Our target was 4-carboxymethyl-4-methylbutenolide mutase from Pseudomonas reinekei, with this sequence: MIRILYLLVKPESMSHEQFRKECVVHFQMSAGMPGLHKYEVRLVAGNPTDTHVPYLDVGRIDAIGECWFASEEQYQVYMESDIRKAWFEHGKYFIGQLKPFVTEELV

We started from this antibody Fv: VH: EVQLVQSGAEVKKPGASVKVSCKASGYTFKYFAMHWVRQAPGQGLEWIGYILPLLGITTYRRKFQGRVTMTADTSTSTVYMELSSLRSEDTAVYYCARDDSDSFAFAYWGQGTLVTVSS VL: DVQVTQSPSSLSASVGDRVTITCRSSQSFLNFYGFNDLSWYLHKPGKAPQLLIYEASKRASGVPDRFSGSGSGTDFTLTISSLQPEDFATYYCQQDTYNQNTFGQGTKVEIK

Predicted starting complex, target first:
Amino acid sequence: MIRILYLLVKPESMSHEQFRKECVVHFQMSAGMPGLHKYEVRLVAGNPTDTHVPYLDVGRIDAIGECWFASEEQYQVYMESDIRKAWFEHGKYFIGQLKPFVTEELV
Amino acid sequence: EVQLVQSGAEVKKPGASVKVSCKASGYTFKYFAMHWVRQAPGQGLEWIGYILPLLGITTYRRKFQGRVTMTADTSTSTVYMELSSLRSEDTAVYYCARDDSDSFAFAYWGQGTLVTVSS
Amino acid sequence: DVQVTQSPSSLSASVGDRVTITCRSSQSFLNFYGFNDLSWYLHKPGKAPQLLIYEASKRASGVPDRFSGSGSGTDFTLTISSLQPEDFATYYCQQDTYNQNTFGQGTKVEIK
Repeated sequence: MIRILYLLVKPESMSHEQFRKECVVHFQMSAGMPGLHKYEVRLVAGNPTDTHVPYLDVGRIDAIGECWFASEEQYQVYMESDIRKAWFEHGKYFIGQLKPFVTEELV
Repeated sequence: EVQLVQSGAEVKKPGASVKVSCKASGYTFKYFAMHWVRQAPGQGLEWIGYILPLLGITTYRRKFQGRVTMTADTSTSTVYMELSSLRSEDTAVYYCARDDSDSFAFAYWGQGTLVTVSS
Repeated sequence: DVQVTQSPSSLSASVGDRVTITCRSSQSFLNFYGFNDLSWYLHKPGKAPQLLIYEASKRASGVPDRFSGSGSGTDFTLTISSLQPEDFATYYCQQDTYNQNTFGQGTKVEIK
């Protein structure tokens, strides 16, 4: 299973309320997406204040997205699909900054 | 085939408003942003802003904020750009342009609409 | 605001000449897919602009191979290897920064 985690920062010109709505639409557009096994998006609600470890200072993060792909072949099906192209068009206009991480299953 | 067909030339007086239309065909209208770009006589190309019809996301260049409004009618596949409080320096050819999701460049342009602002 | 500056503002050239136009952005931008999102357009009076180059170096469909783009970071170049009569026009670079598009001021290529 290939899993890509995304940190999302909204555009400065967009309100948090509008960004929340756009995240819901982005999720709805993912339904039936060719080659995509699963998509989740979560809003960042805040940071814990009582921890025993130093926080990593990464600046404001507004949402966390995650995509699952069953295989590299399914990832290629997804990348070639017209529905994915429309999905990326939407992303271009509601995501101000994006940081992707390809992850490896440890446990 | 992607086609963008704009409304005809307009002559306006200072202080009036103008509304230019751009009718799109050949693609799924609501999923692609429509941009507006103008060129005043003897000047370069100037980006005005865009609308993404899906939920009506708009962004306007700061100098136009408060004077420009972009709307979309998905039933007619038409985008409108309205510019208010017209001044003589708003005399220009106005173009609609669609970006392409693979290139993110303006691969498709309307024919242009001349707006003349004169007393 | 991102500023985009072209050089030169105008030039005179003959058919067959090699022409080089530069574009400098005030900030380095990669789109969130990791590509240089800088484009070049040709514009003639009375016609719509025509896309020539996207992603700094890729030719748009139907664009002759005498047009090439190069560069990265803040510095970009359009080259016309052998100027043709139909190439006398004004050329614009454009930087897309997601929330703002900025055109250079243009470079007018005139017949000598």

The site lay mainly along the target's helical stretch from Met79 to Tyr93, with Val25 and Met29 nearby and Leu98 on a strand. Numbering here runs sequentially along each chain and follows no antibody convention. Nobody measured binding: every structure and every outcome came from computation.

In the starting model, heavy-chain loops gathered around target Glu89, His90 and Tyr93, while light-chain aromatic rings met target Phe88 and Leu98. Each mutant was made from the best design so far, the incumbent, and compared with it.

We began with glutamine in place of heavy-chain Asp102. Of the two, the starting design and this mutant, the better predicted binder was the mutant, by a wide margin. The aspartate had formed a salt bridge with target Lys85. Glutamine, longer and able to donate a hydrogen bond, reached the backbone of target Met79 instead, and the pose shifted. Heavy-chain Tyr31 left target Met29 for Asp82 and Ile83, and heavy-chain Phe32 moved from target Glu89 to Asp82. The gain may have owed more to this reseating than to any single bond. The mutant became the incumbent.

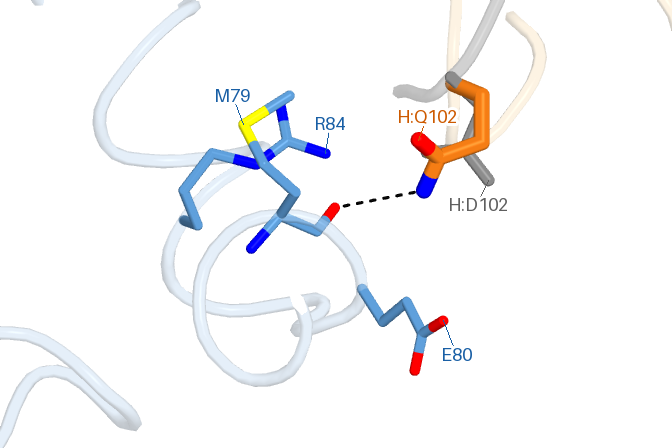
Glutamine (orange) in place of heavy-chain Asp102 (gray), with target Met79, Glu80 and Arg84 (blue) and the old binder laid onto the new pose. In every panel, a dashed line is a polar contact in that particular model; the description keeps to bonds found in a majority of the models.

Next came isoleucine in place of heavy-chain Ala33, together with tyrosine in place of light-chain Thr97. The predicted affinity trailed far behind the incumbent's. The alanine had rested against target Glu89, and the threonine had grazed target Lys92. With both enlarged, the antibody could not be placed reliably. Crowding was a plausible cause, though neither mutation could be singled out.

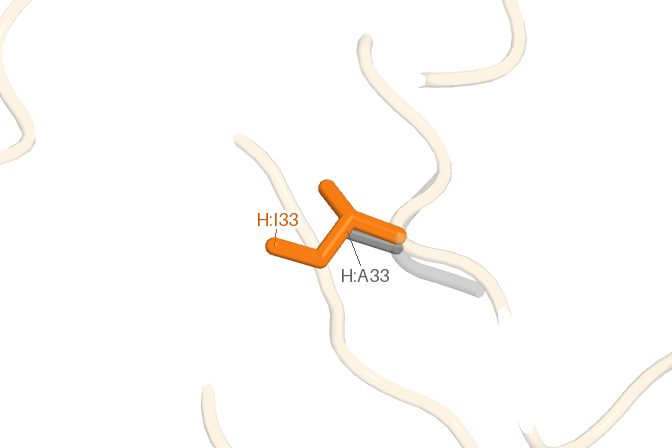
Isoleucine in place of heavy-chain Ala33, with the old binder laid onto the new pose.

With aspartate in place of light-chain Asn99, the antibody was predicted to perform on a par with the incumbent. The asparagine had only brushed target Lys92 and Tyr93. An acid might have paired with that lysine, but the aspartate found no lasting partner, and the asparagine stayed.

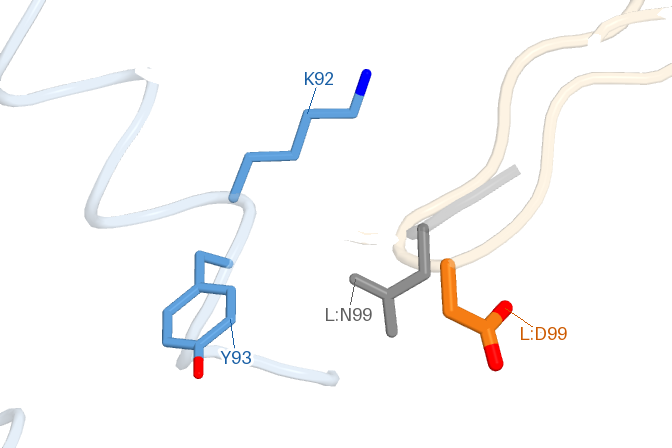
Aspartate in place of light-chain Asn99, with target Lys92 and Tyr93.

Then we had lysine in place of heavy-chain Tyr50. Between this mutant and the incumbent, the better modelled binder was the mutant. The tyrosine had made only glancing contact with target Glu89 and Tyr93, whereas the lysine formed a salt bridge with that glutamate. Heavy-chain Tyr31 also gained a backbone-to-backbone hydrogen bond with target Ala86, and heavy-chain Leu52 settled against the same alanine. Trading an underused ring for a complementary charge probably explained the gain, and the lysine was carried forward.

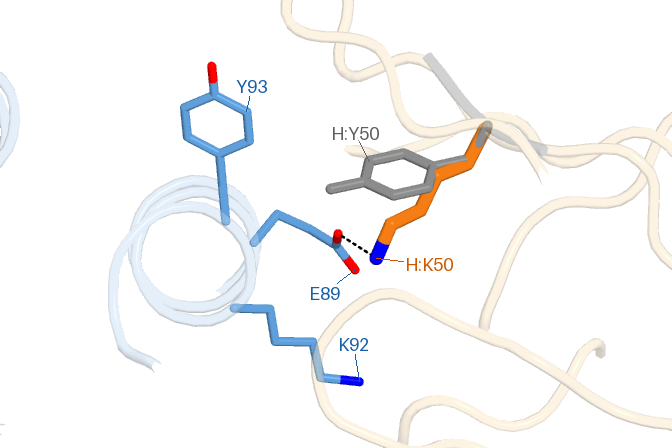
Lysine in place of heavy-chain Tyr50, with target Glu89, Lys92 and Tyr93.

Valine in place of heavy-chain Leu55 gave a computed affinity about equal to the incumbent's. The leucine had touched target Met29 and His90; the shorter valine kept only the methionine. New light-chain hydrogen bonds to the target backbone may have offset that loss. The leucine was retained.

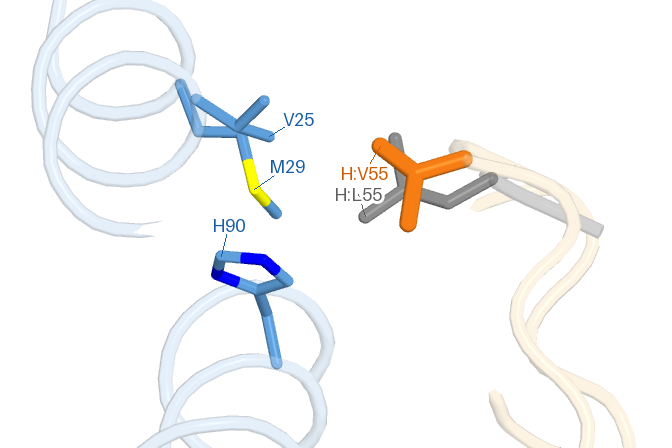
Valine in place of heavy-chain Leu55, with target Val25, Met29 and His90.

The form with glutamate in place of heavy-chain Ser101 was expected to perform about as well as the incumbent. Both residues bonded to target Arg84 through their own backbone, which suggested why the side chain mattered little. The mutation was not kept.

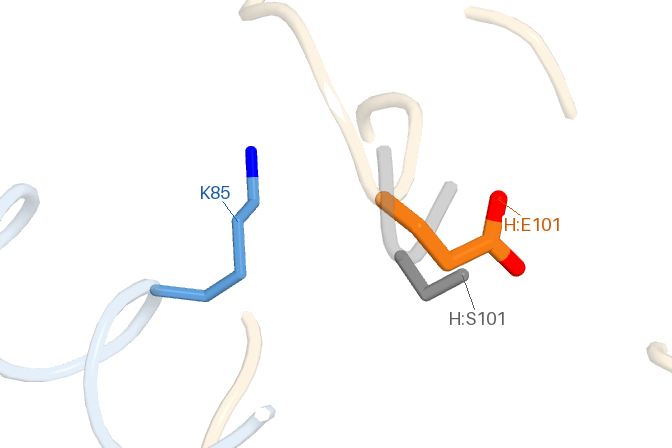
Glutamate in place of heavy-chain Ser101, with target Lys85.

The next mutant had valine in place of heavy-chain Phe32. Of the two designs, the incumbent was by far the better predicted binder. The ring had lain against target Asp82 and Lys85, but valine reached only the aspartate, and the salt bridge from heavy-chain Asp99 to target Lys85 disappeared too. A lysine's hydrocarbon stem offers a good surface for a ring, and valine was probably too short to use it.

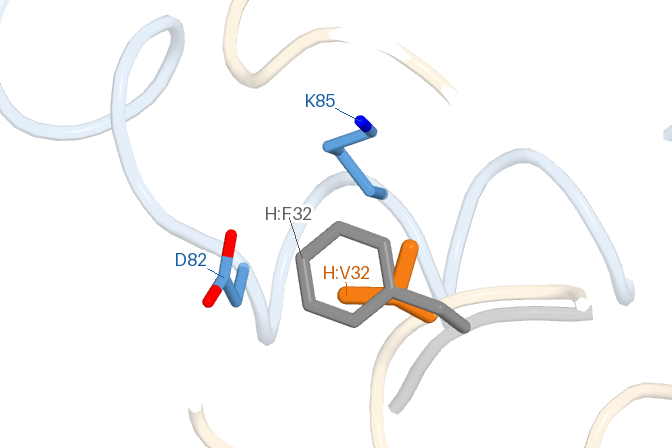
Valine in place of heavy-chain Phe32, with target Asp82 and Lys85.

With glutamate in place of light-chain Asn99, the modelled affinity roughly matched the incumbent's. A faint contact with target Lys92 gave way to equally faint ones with target Pro11 and Gly96. Like the aspartate before it, this acid formed no salt bridge and was left behind.

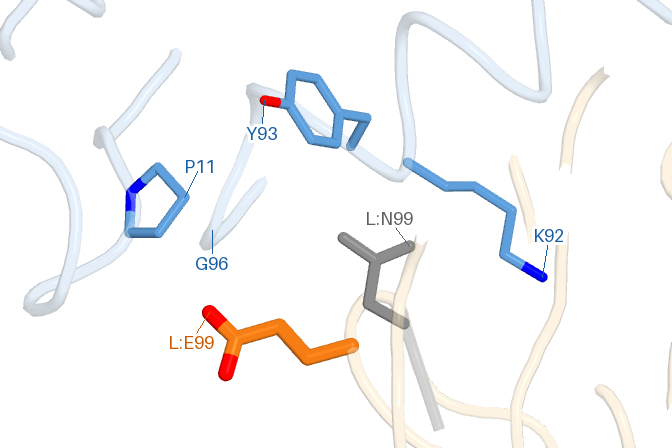
Glutamate in place of light-chain Asn99, with target Pro11, Lys92, Tyr93 and Gly96.

Lysine in place of heavy-chain Ser101 came with tyrosine in place of heavy-chain Phe104. In the prediction, this form performed level with the incumbent. The serine's backbone bond to target Arg84 was exchanged for a salt bridge with target Asp82 and a hydrogen bond to the backbone of target Glu80. The aromatic ring stayed against target Lys92 but swapped Phe88 for Lys85, and heavy-chain Tyr31 lost its backbone bond to target Ala86. Gains and losses apparently cancelled, and neither mutation was adopted.

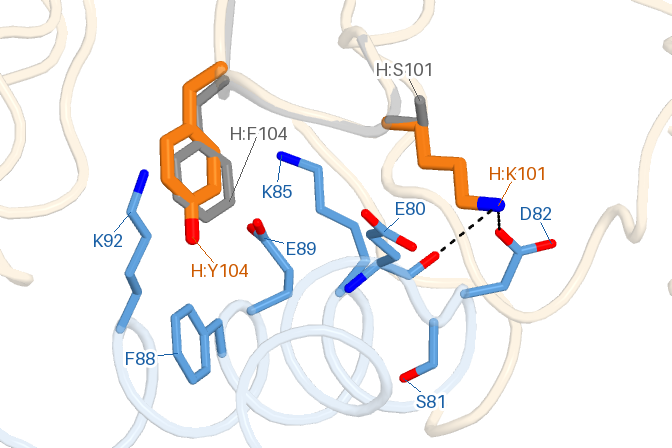
Lysine in place of heavy-chain Ser101 and tyrosine in place of heavy-chain Phe104, with target residues including Glu80, Asp82, Lys85, Phe88 and Lys92.

Then came asparagine in place of heavy-chain Ala33. The better predicted binder was the incumbent, by a long way. Where the alanine had fitted against target Glu89, asparagine left the antibody without a dependable pose. This time the mutation stood alone, suggesting that the position had little room for a larger side chain.

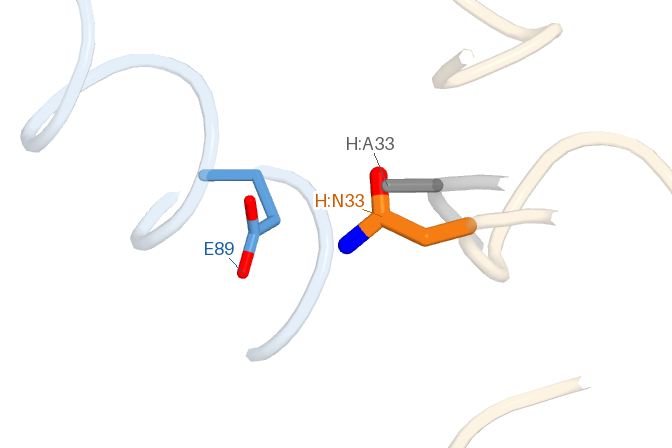
Asparagine in place of heavy-chain Ala33, with target Glu89.

Asparagine in place of heavy-chain Gln102 conferred much the same computed affinity as the incumbent's. By now the glutamine only skimmed target Met79 and Glu80, and the shorter amide similarly skimmed target Met79 and Arg84. Glutamine stayed, but its earlier benefit had perhaps come mostly from removing the aspartate.

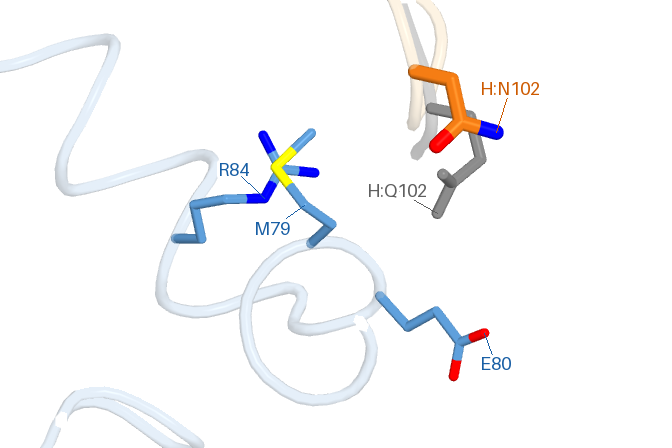
Asparagine in place of heavy-chain Gln102, with target Met79, Glu80 and Arg84.

Another mutant combined aspartate in place of heavy-chain Tyr31 with alanine in place of heavy-chain Asp99. It was predicted to perform far worse than the incumbent. The new aspartate still touched target Asp82 and Ile83 and kept the backbone bond to target Ala86, but no longer nestled against that alanine. Removing heavy-chain Asp99 relieved a like-charge encounter with target Glu89 at the price of the salt bridge to target Lys85. That loss, or setting an acid beside target Asp82, could have done the damage; the pairing left it unresolved.

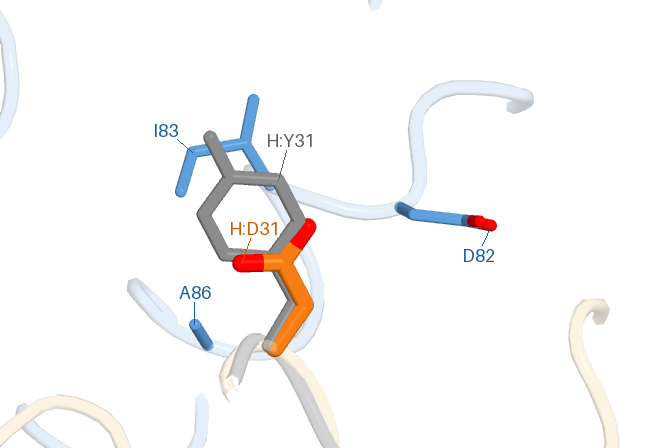
Aspartate in place of heavy-chain Tyr31, with target Asp82, Ile83 and Ala86.

We then had tryptophan in place of heavy-chain Asp100 and valine in place of heavy-chain Gln102. Neither mutant nor incumbent emerged as the better modelled binder. Tryptophan preserved the aspartate's backbone hydrogen bond to target Lys85, while valine gave up the glutamine's marginal contacts with target Met79 and Glu80. Neither side chain seemed essential, and the incumbent stood.

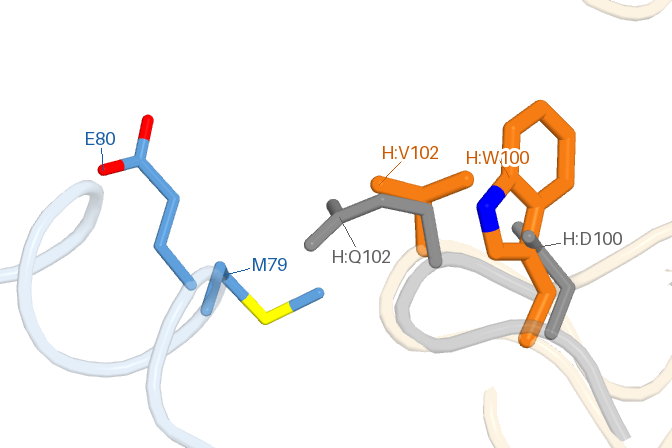
Tryptophan in place of heavy-chain Asp100 and valine in place of heavy-chain Gln102, with target Met79 and Glu80.

Glycine in place of heavy-chain Asp100 arrived with tyrosine in place of light-chain Phe32. The predicted affinity slightly exceeded the incumbent's. Glycine, too, kept the backbone bond to target Lys85. The light-chain ring held on to target Leu98 while moving from Gly91 and Lys92 to Phe88. Target Lys92, in turn, gained a hydrogen bond with the backbone of light-chain Tyr98 and closer contact with light-chain Asn99. A more pliable loop or the meeting of aromatic rings might have helped, but the credit could not be divided. Both mutations were carried forward.

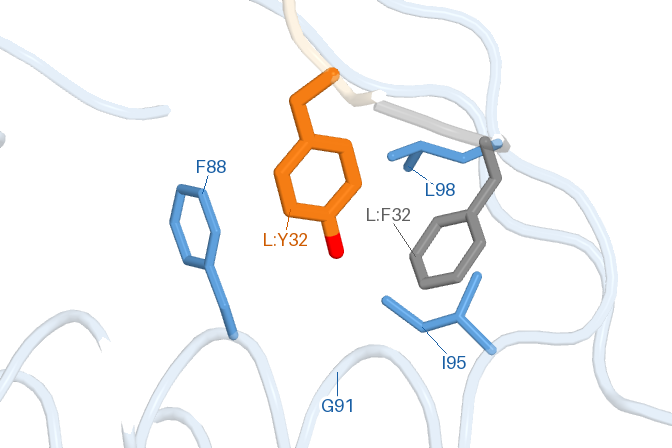
Tyrosine in place of light-chain Phe32, with target Phe88, Gly91, Ile95 and Leu98 and the old binder laid onto the new pose.

With asparagine in place of heavy-chain Tyr31, the antibody was expected to perform worse than the incumbent. The tyrosine had spread across target Asp82, Ile83 and Ala86. Asparagine kept the backbone bond to the alanine but otherwise leaned only on the aspartate. Since no charge was introduced, the lost nonpolar contact seemed the likely cost.

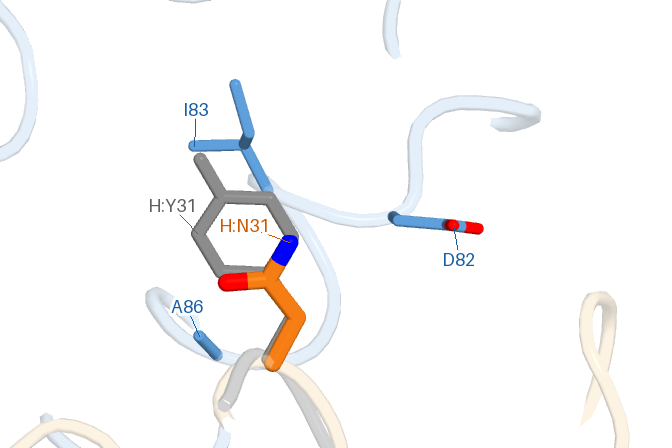
Asparagine in place of heavy-chain Tyr31, with target Asp82, Ile83 and Ala86.

Then came arginine in place of heavy-chain Phe104. Of the two, the incumbent was much the better predicted binder. The phenylalanine had sat against target Phe88 and Lys92, and the mutant yielded no trustworthy pose. There were thus no new contacts to interpret, though a positive charge would plausibly be unwelcome in a nonpolar spot beside a lysine.

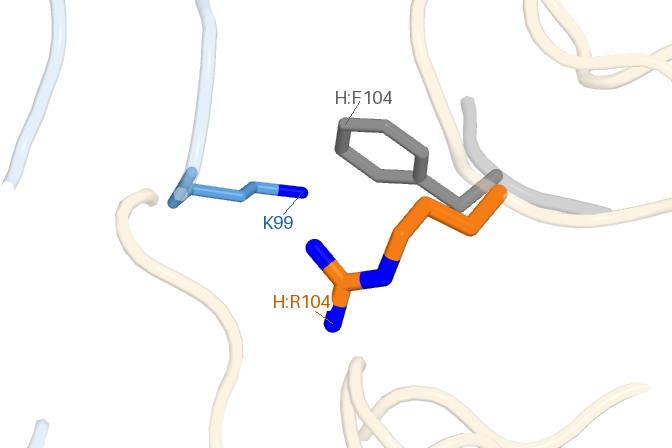
Arginine in place of heavy-chain Phe104, with target Lys99 and the old binder laid onto the new pose.

The best design overall therefore carried heavy-chain Lys50, Gly100 and Gln102, with light-chain Tyr32. It was predicted to bind far better than the start, through a confidently modelled interface.

Its sequence was: VH: EVQLVQSGAEVKKPGASVKVSCKASGYTFKYFAMHWVRQAPGQGLEWIGKILPLLGITTYRRKFQGRVTMTADTSTSTVYMELSSLRSEDTAVYYCARDGSQSFAFAYWGQGTLVTVSS VL: DVQVTQSPSSLSASVGDRVTITCRSSQSFLNYYGFNDLSWYLHKPGKAPQLLIYEASKRASGVPDRFSGSGSGTDFTLTISSLQPEDFATYYCQQDTYNQNTFGQGTKVEIK

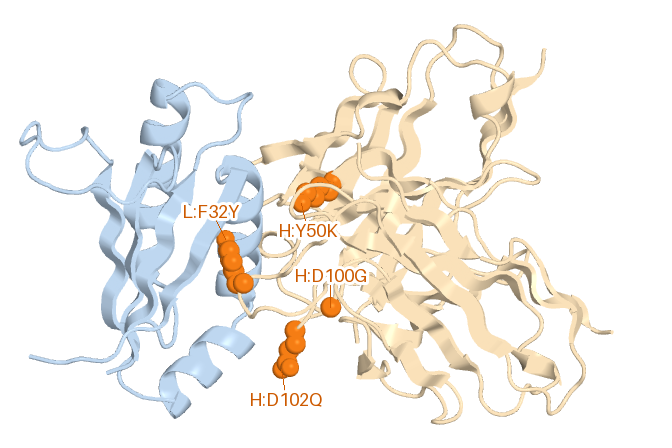
The whole final complex, with the target in pale blue, the binder in pale orange and the side chains that differ from the start as orange spheres.

So what did this target want? The predictions favored aromatic rings along its helical face: heavy-chain Tyr31 over target Asp82, Ile83 and Ala86, heavy-chain Phe32 against target Lys85, and heavy-chain Phe104 with light-chain Tyr32 and Tyr33 around target Phe88. The favored design also matched charges, pairing heavy-chain Lys50 with target Glu89, heavy-chain Asp99 with target Lys85, and light-chain Asp96 with target Lys92, although only the first pairing was tested on its own. Either leucine or valine served at heavy-chain position 55, beside target Met29. Heavy-chain positions 100 and 101, which bonded mainly through backbone, accepted very different side chains, and position 102 tolerated several neutral ones.

The predictions argued against restoring aspartate at heavy-chain position 102, shrinking the rings at heavy-chain positions 31 and 32, or putting arginine at heavy-chain position 104, and they found no benefit in an acid at light-chain position 99. At heavy-chain position 33, tucked against target Glu89, they favored staying as small as alanine.